Interviewer: The target is a bacterial DUF4160 domain-containing protein: MPTVLREKGFRFYFYSHEPNEPPHVHVDKGGASAKFWLQTGGVASATGFSAHDLTALHRLVRERRMKLLEAWHDFFGT

The starting antibody Fv, numbered sequentially along each chain, is: VH: EVQLVQSGAEVKKPGASVKVSCKASGYTLADYFMHWVRQAPGQGLEWIGGIYPKIGFTYYRRKFQGRVTMTADTSTSTVYMELSSLRSEDTAVYYCARDMSSPDTDEAGILYWGQGTLVTVSS VL: DVQVTQSPSSLSASVGDRVTITCRSSQSLLDSDGKNALSWYLHKPGKAPQLLIYDASNLESGVPDRFSGSGSGTDFTLTISSLQPEDFATYYCLQTRALPETFGQGTKVEIK

Designer: Every structure and binding outcome here comes from computation rather than experiment.

Interviewer: The first candidate changes VH tyrosine 52 to leucine. The tyrosine rests against target Leu54, Thr55 and His58, hydrogen-bonding to that histidine. Is this affinity-enhancing, affinity-reducing or neutral?

Designer: Strongly affinity-enhancing, in the prediction, so it becomes the current lead. Leucine still touches target Leu54 and His58. VH Ile55 loses a backbone hydrogen bond, while VH Thr105 gains one to target His52. The smaller side chain may let neighbouring loops settle better.

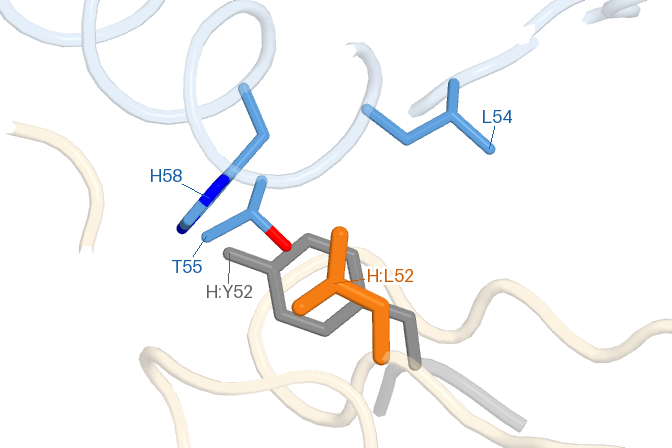
VH tyrosine 52 (gray) to leucine (orange), with target Leu54, Thr55 and His58 in blue. Each close-up shows one of several predicted models, with close polar atoms joined by dashes; the text goes by what most predictions agree on, which may be fewer bonds.

Interviewer: Next, VH lysine 54 to tyrosine with VL glutamate 101 to tyrosine. The lysine meets target His58 and Arg62; the glutamate grazes target Ala51. Should I expect binding to change?

Designer: Yes, for the better, as modelled, and both carry forward. VH Tyr54 keeps those contacts without putting positive charge beside the arginine. VL Tyr101 lies against target Ala51 and hydrogen-bonds to its backbone. Either could explain the gain.

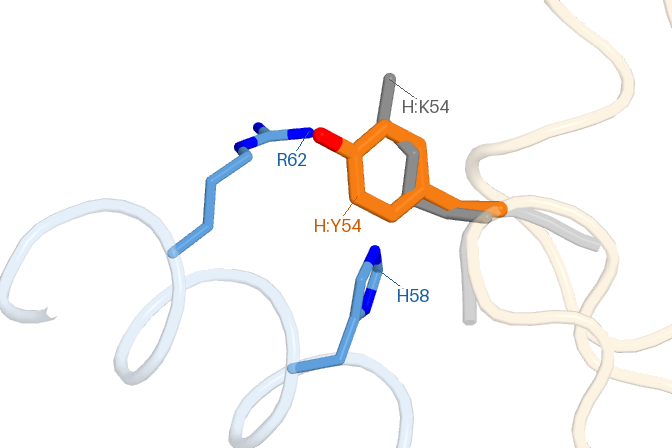
VH lysine 54 to tyrosine, with target His58 and Arg62.

Interviewer: VH proline 103 to tryptophan comes with VL arginine 97 to leucine. The proline contacts target Thr55 and Arg59; the arginine skims the target loop around Phe49. Does the pair favour binding or disfavour it?

Designer: Neither, the prediction suggests, so the current lead stays. Tryptophan retains only target Arg59, and leucine remains peripheral. The extra hydrophobic surface apparently finds little to cover.

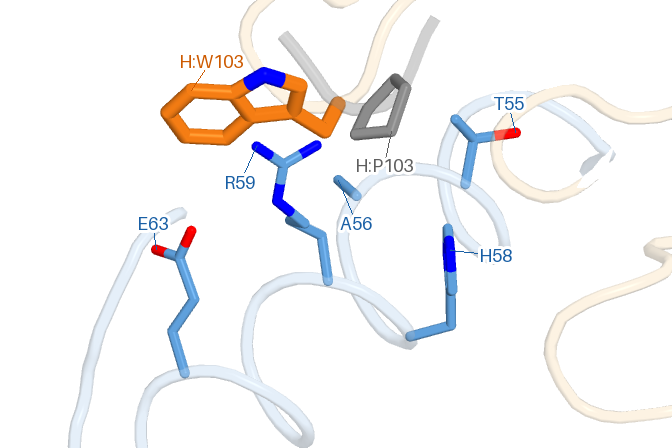
VH proline 103 to tryptophan, with target Thr55, His58 and Arg59.

Interviewer: Tell me plainly whether VL alanine 98 to glutamine helps or harms. The alanine sits against target Gly48.

Designer: Neither, really, as computed, and it isn't kept. Glutamine touches the same glycine, seemingly without a partner for its amide.

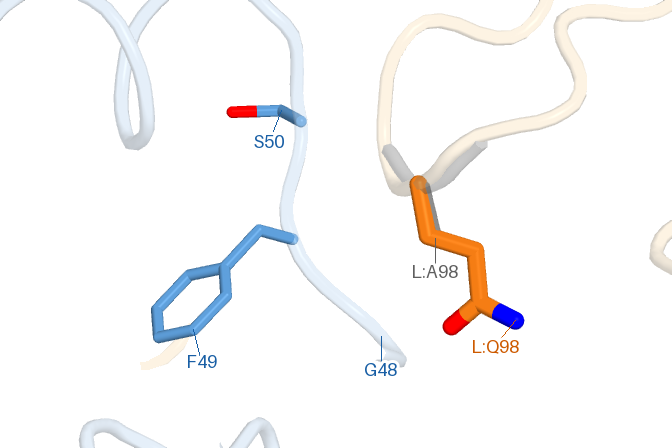
VL alanine 98 to glutamine, with target Gly48, Phe49 and Ser50.

Interviewer: Take VH threonine 105 to isoleucine. The threonine has that backbone hydrogen bond with target His52. Is this worse than the current lead?

Designer: No, predicted binding is comparable, and threonine stays. Isoleucine makes no lasting target contact, suggesting the bond contributes little.

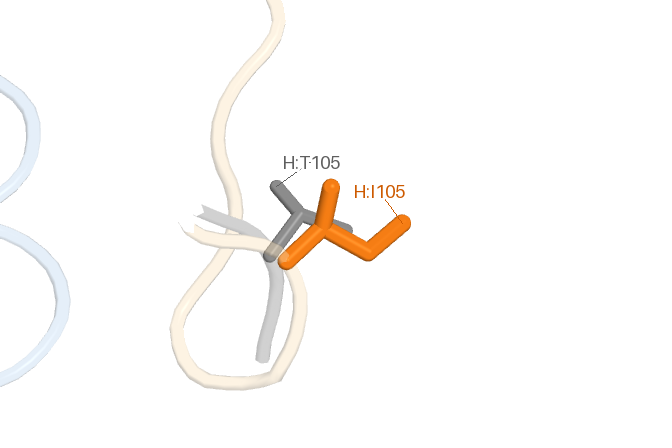
VH threonine 105 to isoleucine, with no target residue near enough to draw.

Interviewer: How would you classify VH aspartate 99 to glutamine? The aspartate only brushes target Ala51.

Designer: Neutral for predicted affinity, so it's set aside. Glutamine hydrogen-bonds to target His52 and Thr55, but VH Ser101 and VH Pro103 lose their respective contacts with them. The gains and losses may cancel.

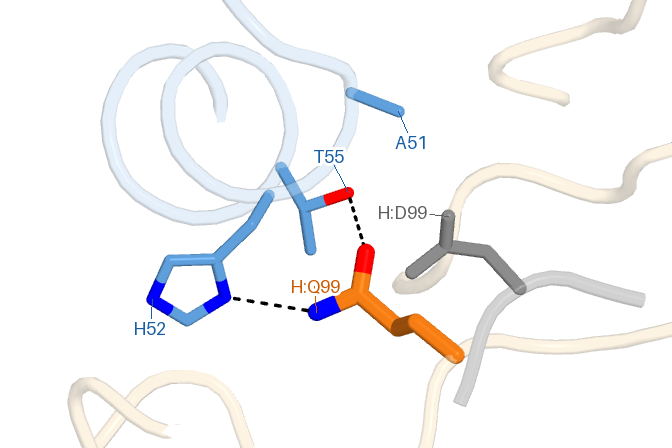
VH aspartate 99 to glutamine, with target Ala51, His52 and Thr55.

Interviewer: Now VH phenylalanine 33 to arginine and VH phenylalanine 57 to leucine. The first ring touches target Ala51, the second target Val43, Ala46 and Leu54. Will binding stay intact or change?

Designer: It's predicted to change greatly for the worse, and neither is kept. No reliable bound arrangement emerges, so I can't describe new contacts. Removing two rings and adding charge beside nonpolar residues is plausibly costly, but the effects can't be separated.

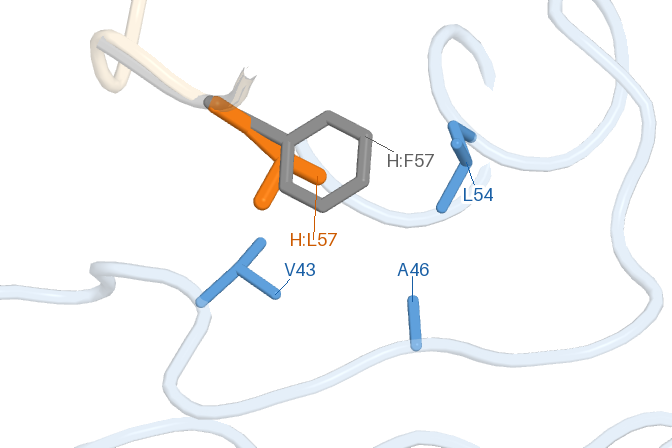
VH phenylalanine 57 to leucine, overlaid on the earlier pose, with target Val43, Ala46 and Leu54.

Interviewer: Does VH histidine 35 to leucine favour binding or disfavour it? The histidine just reaches target Ala51.

Designer: The prediction strongly disfavours it, so histidine stays. Again the antibody can't be placed with confidence. Such a faint contact doesn't explain that; perhaps histidine supports the shape of the binding loops.

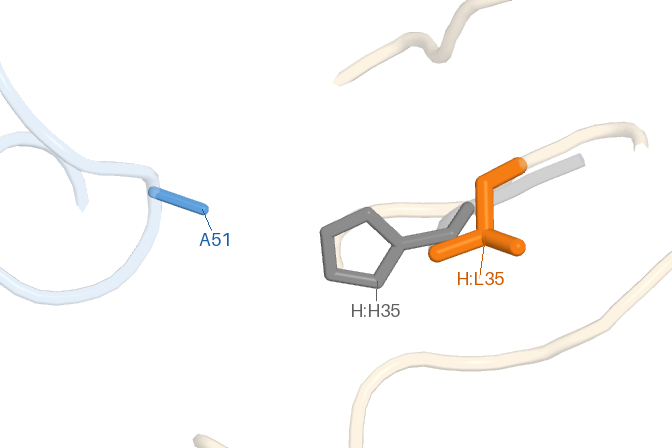
VH histidine 35 to leucine, with target Ala51.

Interviewer: Does VH threonine 105 to valine help or harm, given the threonine's backbone bond with target His52?

Designer: Neither, as modelled, and the current lead stands. Like isoleucine, valine has no persistent target contact, so that bond again looks dispensable.

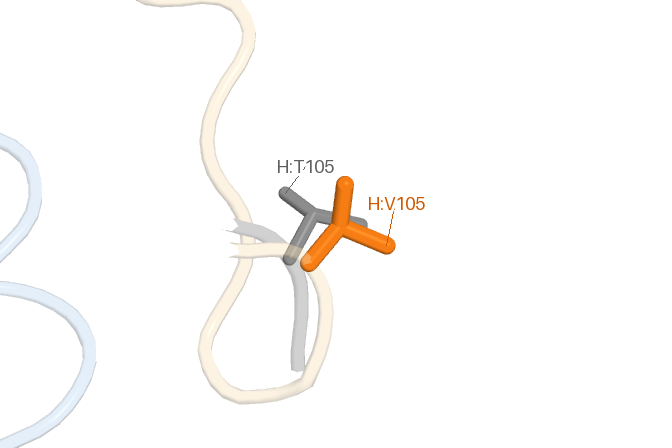
VH threonine 105 to valine, with no target residue within drawing range.

Interviewer: Consider VH isoleucine 55 to histidine with VL alanine 98 to phenylalanine. The isoleucine contacts target Gly42, Val43 and His58; the alanine, target Gly48. Is this candidate worse than the current lead?

Designer: Yes, far worse in predicted binding, and it's dropped. Histidine leaves target Val43 and His58 and hydrogen-bonds to target Thr40's backbone, while phenylalanine scarcely reaches target Gly48. Lost nonpolar packing may outweigh the new bond, though either mutation could be responsible.

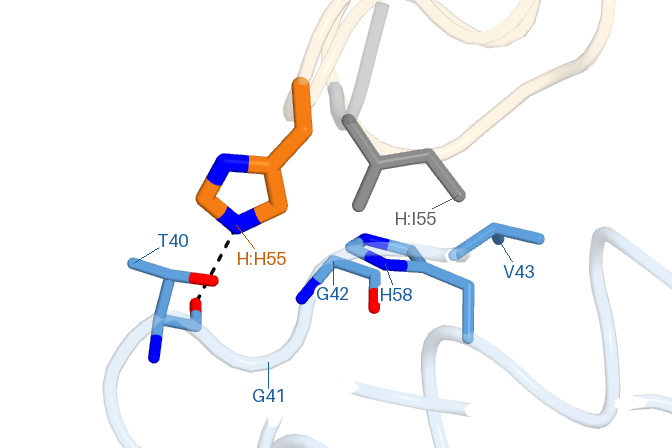
VH isoleucine 55 to histidine, with target Thr40, Gly42, Val43 and His58.

Interviewer: Classify VH tyrosine 54 to alanine. The tyrosine lies against target His58 and Arg62.

Designer: Affinity-enhancing, by prediction, making it the current lead. Alanine keeps the target His58 contact, and VH Asp31 gains a hydrogen bond to that histidine. VH Ile55 recovers its contact with target Phe36 and its backbone bond with target Val43. Less bulk probably lets these neighbours fit better.

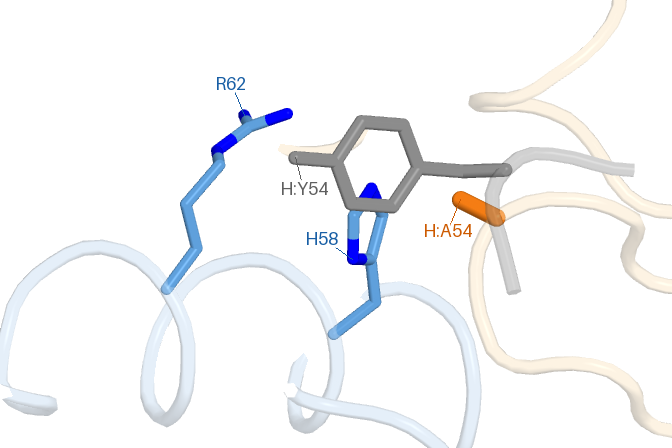
VH tyrosine 54 to alanine, with target His58 and Arg62.

Interviewer: Should I expect VH phenylalanine 57 to methionine to leave binding intact or change it? The ring covers target Val43, Ala46 and Leu54.

Designer: Expect a change for the worse, so phenylalanine stays. Methionine misses target Leu54, and although VH Tyr59 picks that up, VH Ile55 loses the contacts it just recovered. A flexible chain seems to fill this patch less well than a flat ring.

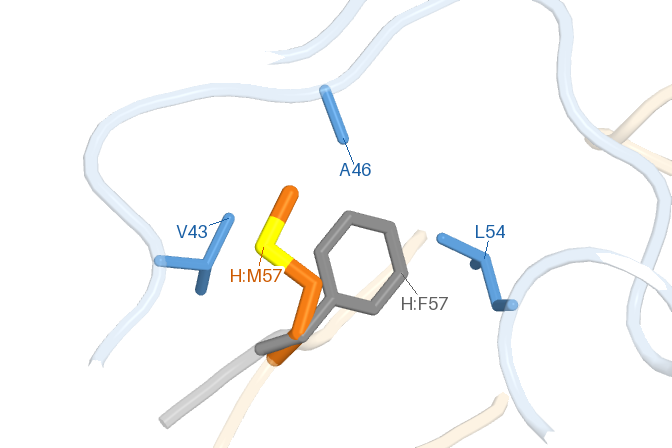
VH phenylalanine 57 to methionine, with target Val43, Ala46 and Leu54.

Interviewer: With VH aspartate 31 to glutamate, the original residue hydrogen-bonds to target His58 and forms a salt bridge with target Arg62. Favourable or unfavourable?

Designer: Neither, it seems from the prediction, and aspartate remains. Glutamate preserves both interactions, so either length of acidic side chain appears to fit.

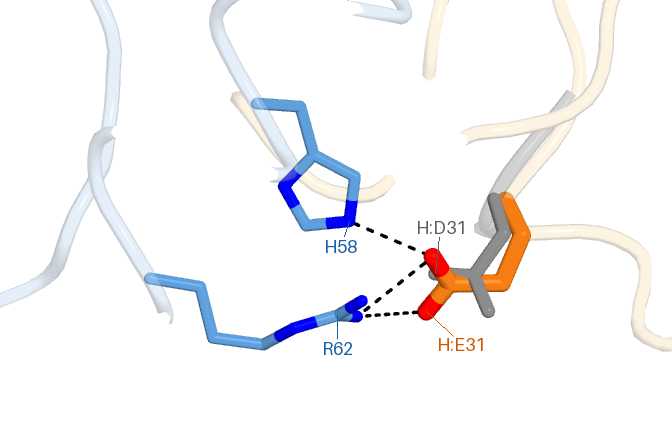
VH aspartate 31 to glutamate, with target His58 and Arg62.

Interviewer: VH glycine 56 to valine accompanies VH aspartate 106 to serine. The originals lightly touch target Val43 and His52, respectively. Plainly, help or harm?

Designer: Neither, in computed binding, so they aren't carried forward. Valine has no stable target contact and serine only grazes target His52. Both positions look peripheral.

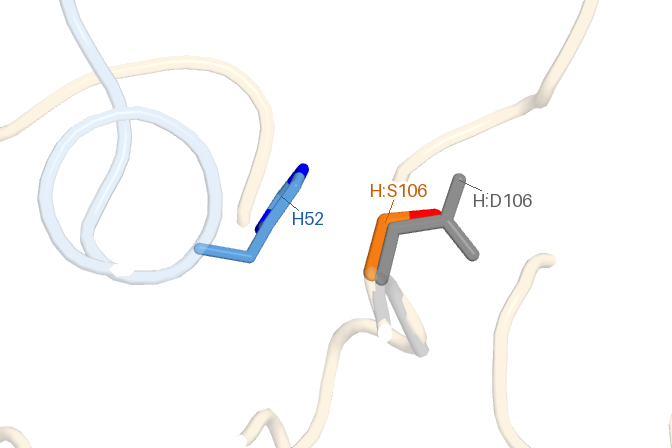
VH aspartate 106 to serine, with target His52.

Interviewer: Take VH proline 103 to aspartate with VL threonine 96 to glutamine. The proline contacts target Thr55 and Arg59, with a backbone hydrogen bond to the latter; the threonine brushes target Ser50 and His52. Is this worse than the current lead?

Designer: Yes, predicted binding is much worse, and neither is kept. Aspartate touches target Arg59 without forming a salt bridge, the proline's other interactions vanish, and VH Ser101 leaves target His52. Glutamine only skims target Ser50. Losing proline's rigidity may matter, but the candidate with tryptophan there is tolerated, so I suspect aspartate specifically, the glutamine, or both.

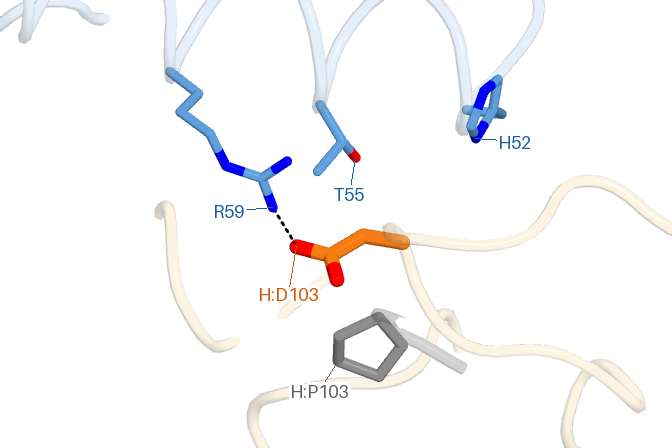
VH proline 103 to aspartate, with the old binder overlaid on the new pose beside target His52, Thr55 and Arg59.

Interviewer: Which design is best overall?

Designer: The one combining VH tyrosine 52 to leucine, VH lysine 54 to alanine and VL glutamate 101 to tyrosine. It has a confidently modelled interface and far better predicted binding than the start: VH: EVQLVQSGAEVKKPGASVKVSCKASGYTLADYFMHWVRQAPGQGLEWIGGILPAIGFTYYRRKFQGRVTMTADTSTSTVYMELSSLRSEDTAVYYCARDMSSPDTDEAGILYWGQGTLVTVSS VL: DVQVTQSPSSLSASVGDRVTITCRSSQSLLDSDGKNALSWYLHKPGKAPQLLIYDASNLESGVPDRFSGSGSGTDFTLTISSLQPEDFATYYCLQTRALPYTFGQGTKVEIK

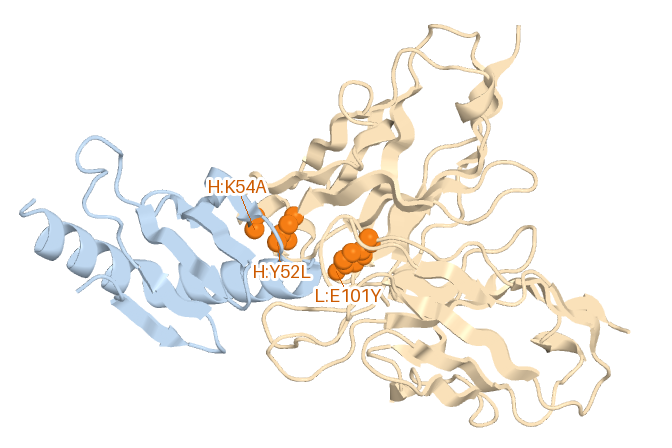
The final complex, with the target pale blue, the binder pale orange and side chains that differ from the start as orange spheres.

Interviewer: What does this target want from a binder?

Designer: The predictions favour hydrophobic cover over target Phe36, Val43, Ala46 and Leu54, supplied by VH Leu52, VH Ile55 and an aromatic VH Phe57, with a small residue at VH position 54. Two rings, VH Phe33 and VL Tyr101, meet target Ala51, though neither is tested alone. Around these, an acid at VH position 31 engages target His58 and Arg62, VH Pro103 meets target Thr55 and Arg59, and VL Asp33 pairs with target Lys29. Backbone hydrogen bonds join VH Ile55 to target Val43 and VL Leu99 to target Phe49.

They argue against tyrosine at VH positions 52 and 54, methionine at VH 57 and leucine at VH 35. Less certainly, since the mutations come in pairs, they disfavour polar or charged replacements at VH 33, 55 and 103. The substitutions at VH 56, 105 and 106 offer no predicted gain.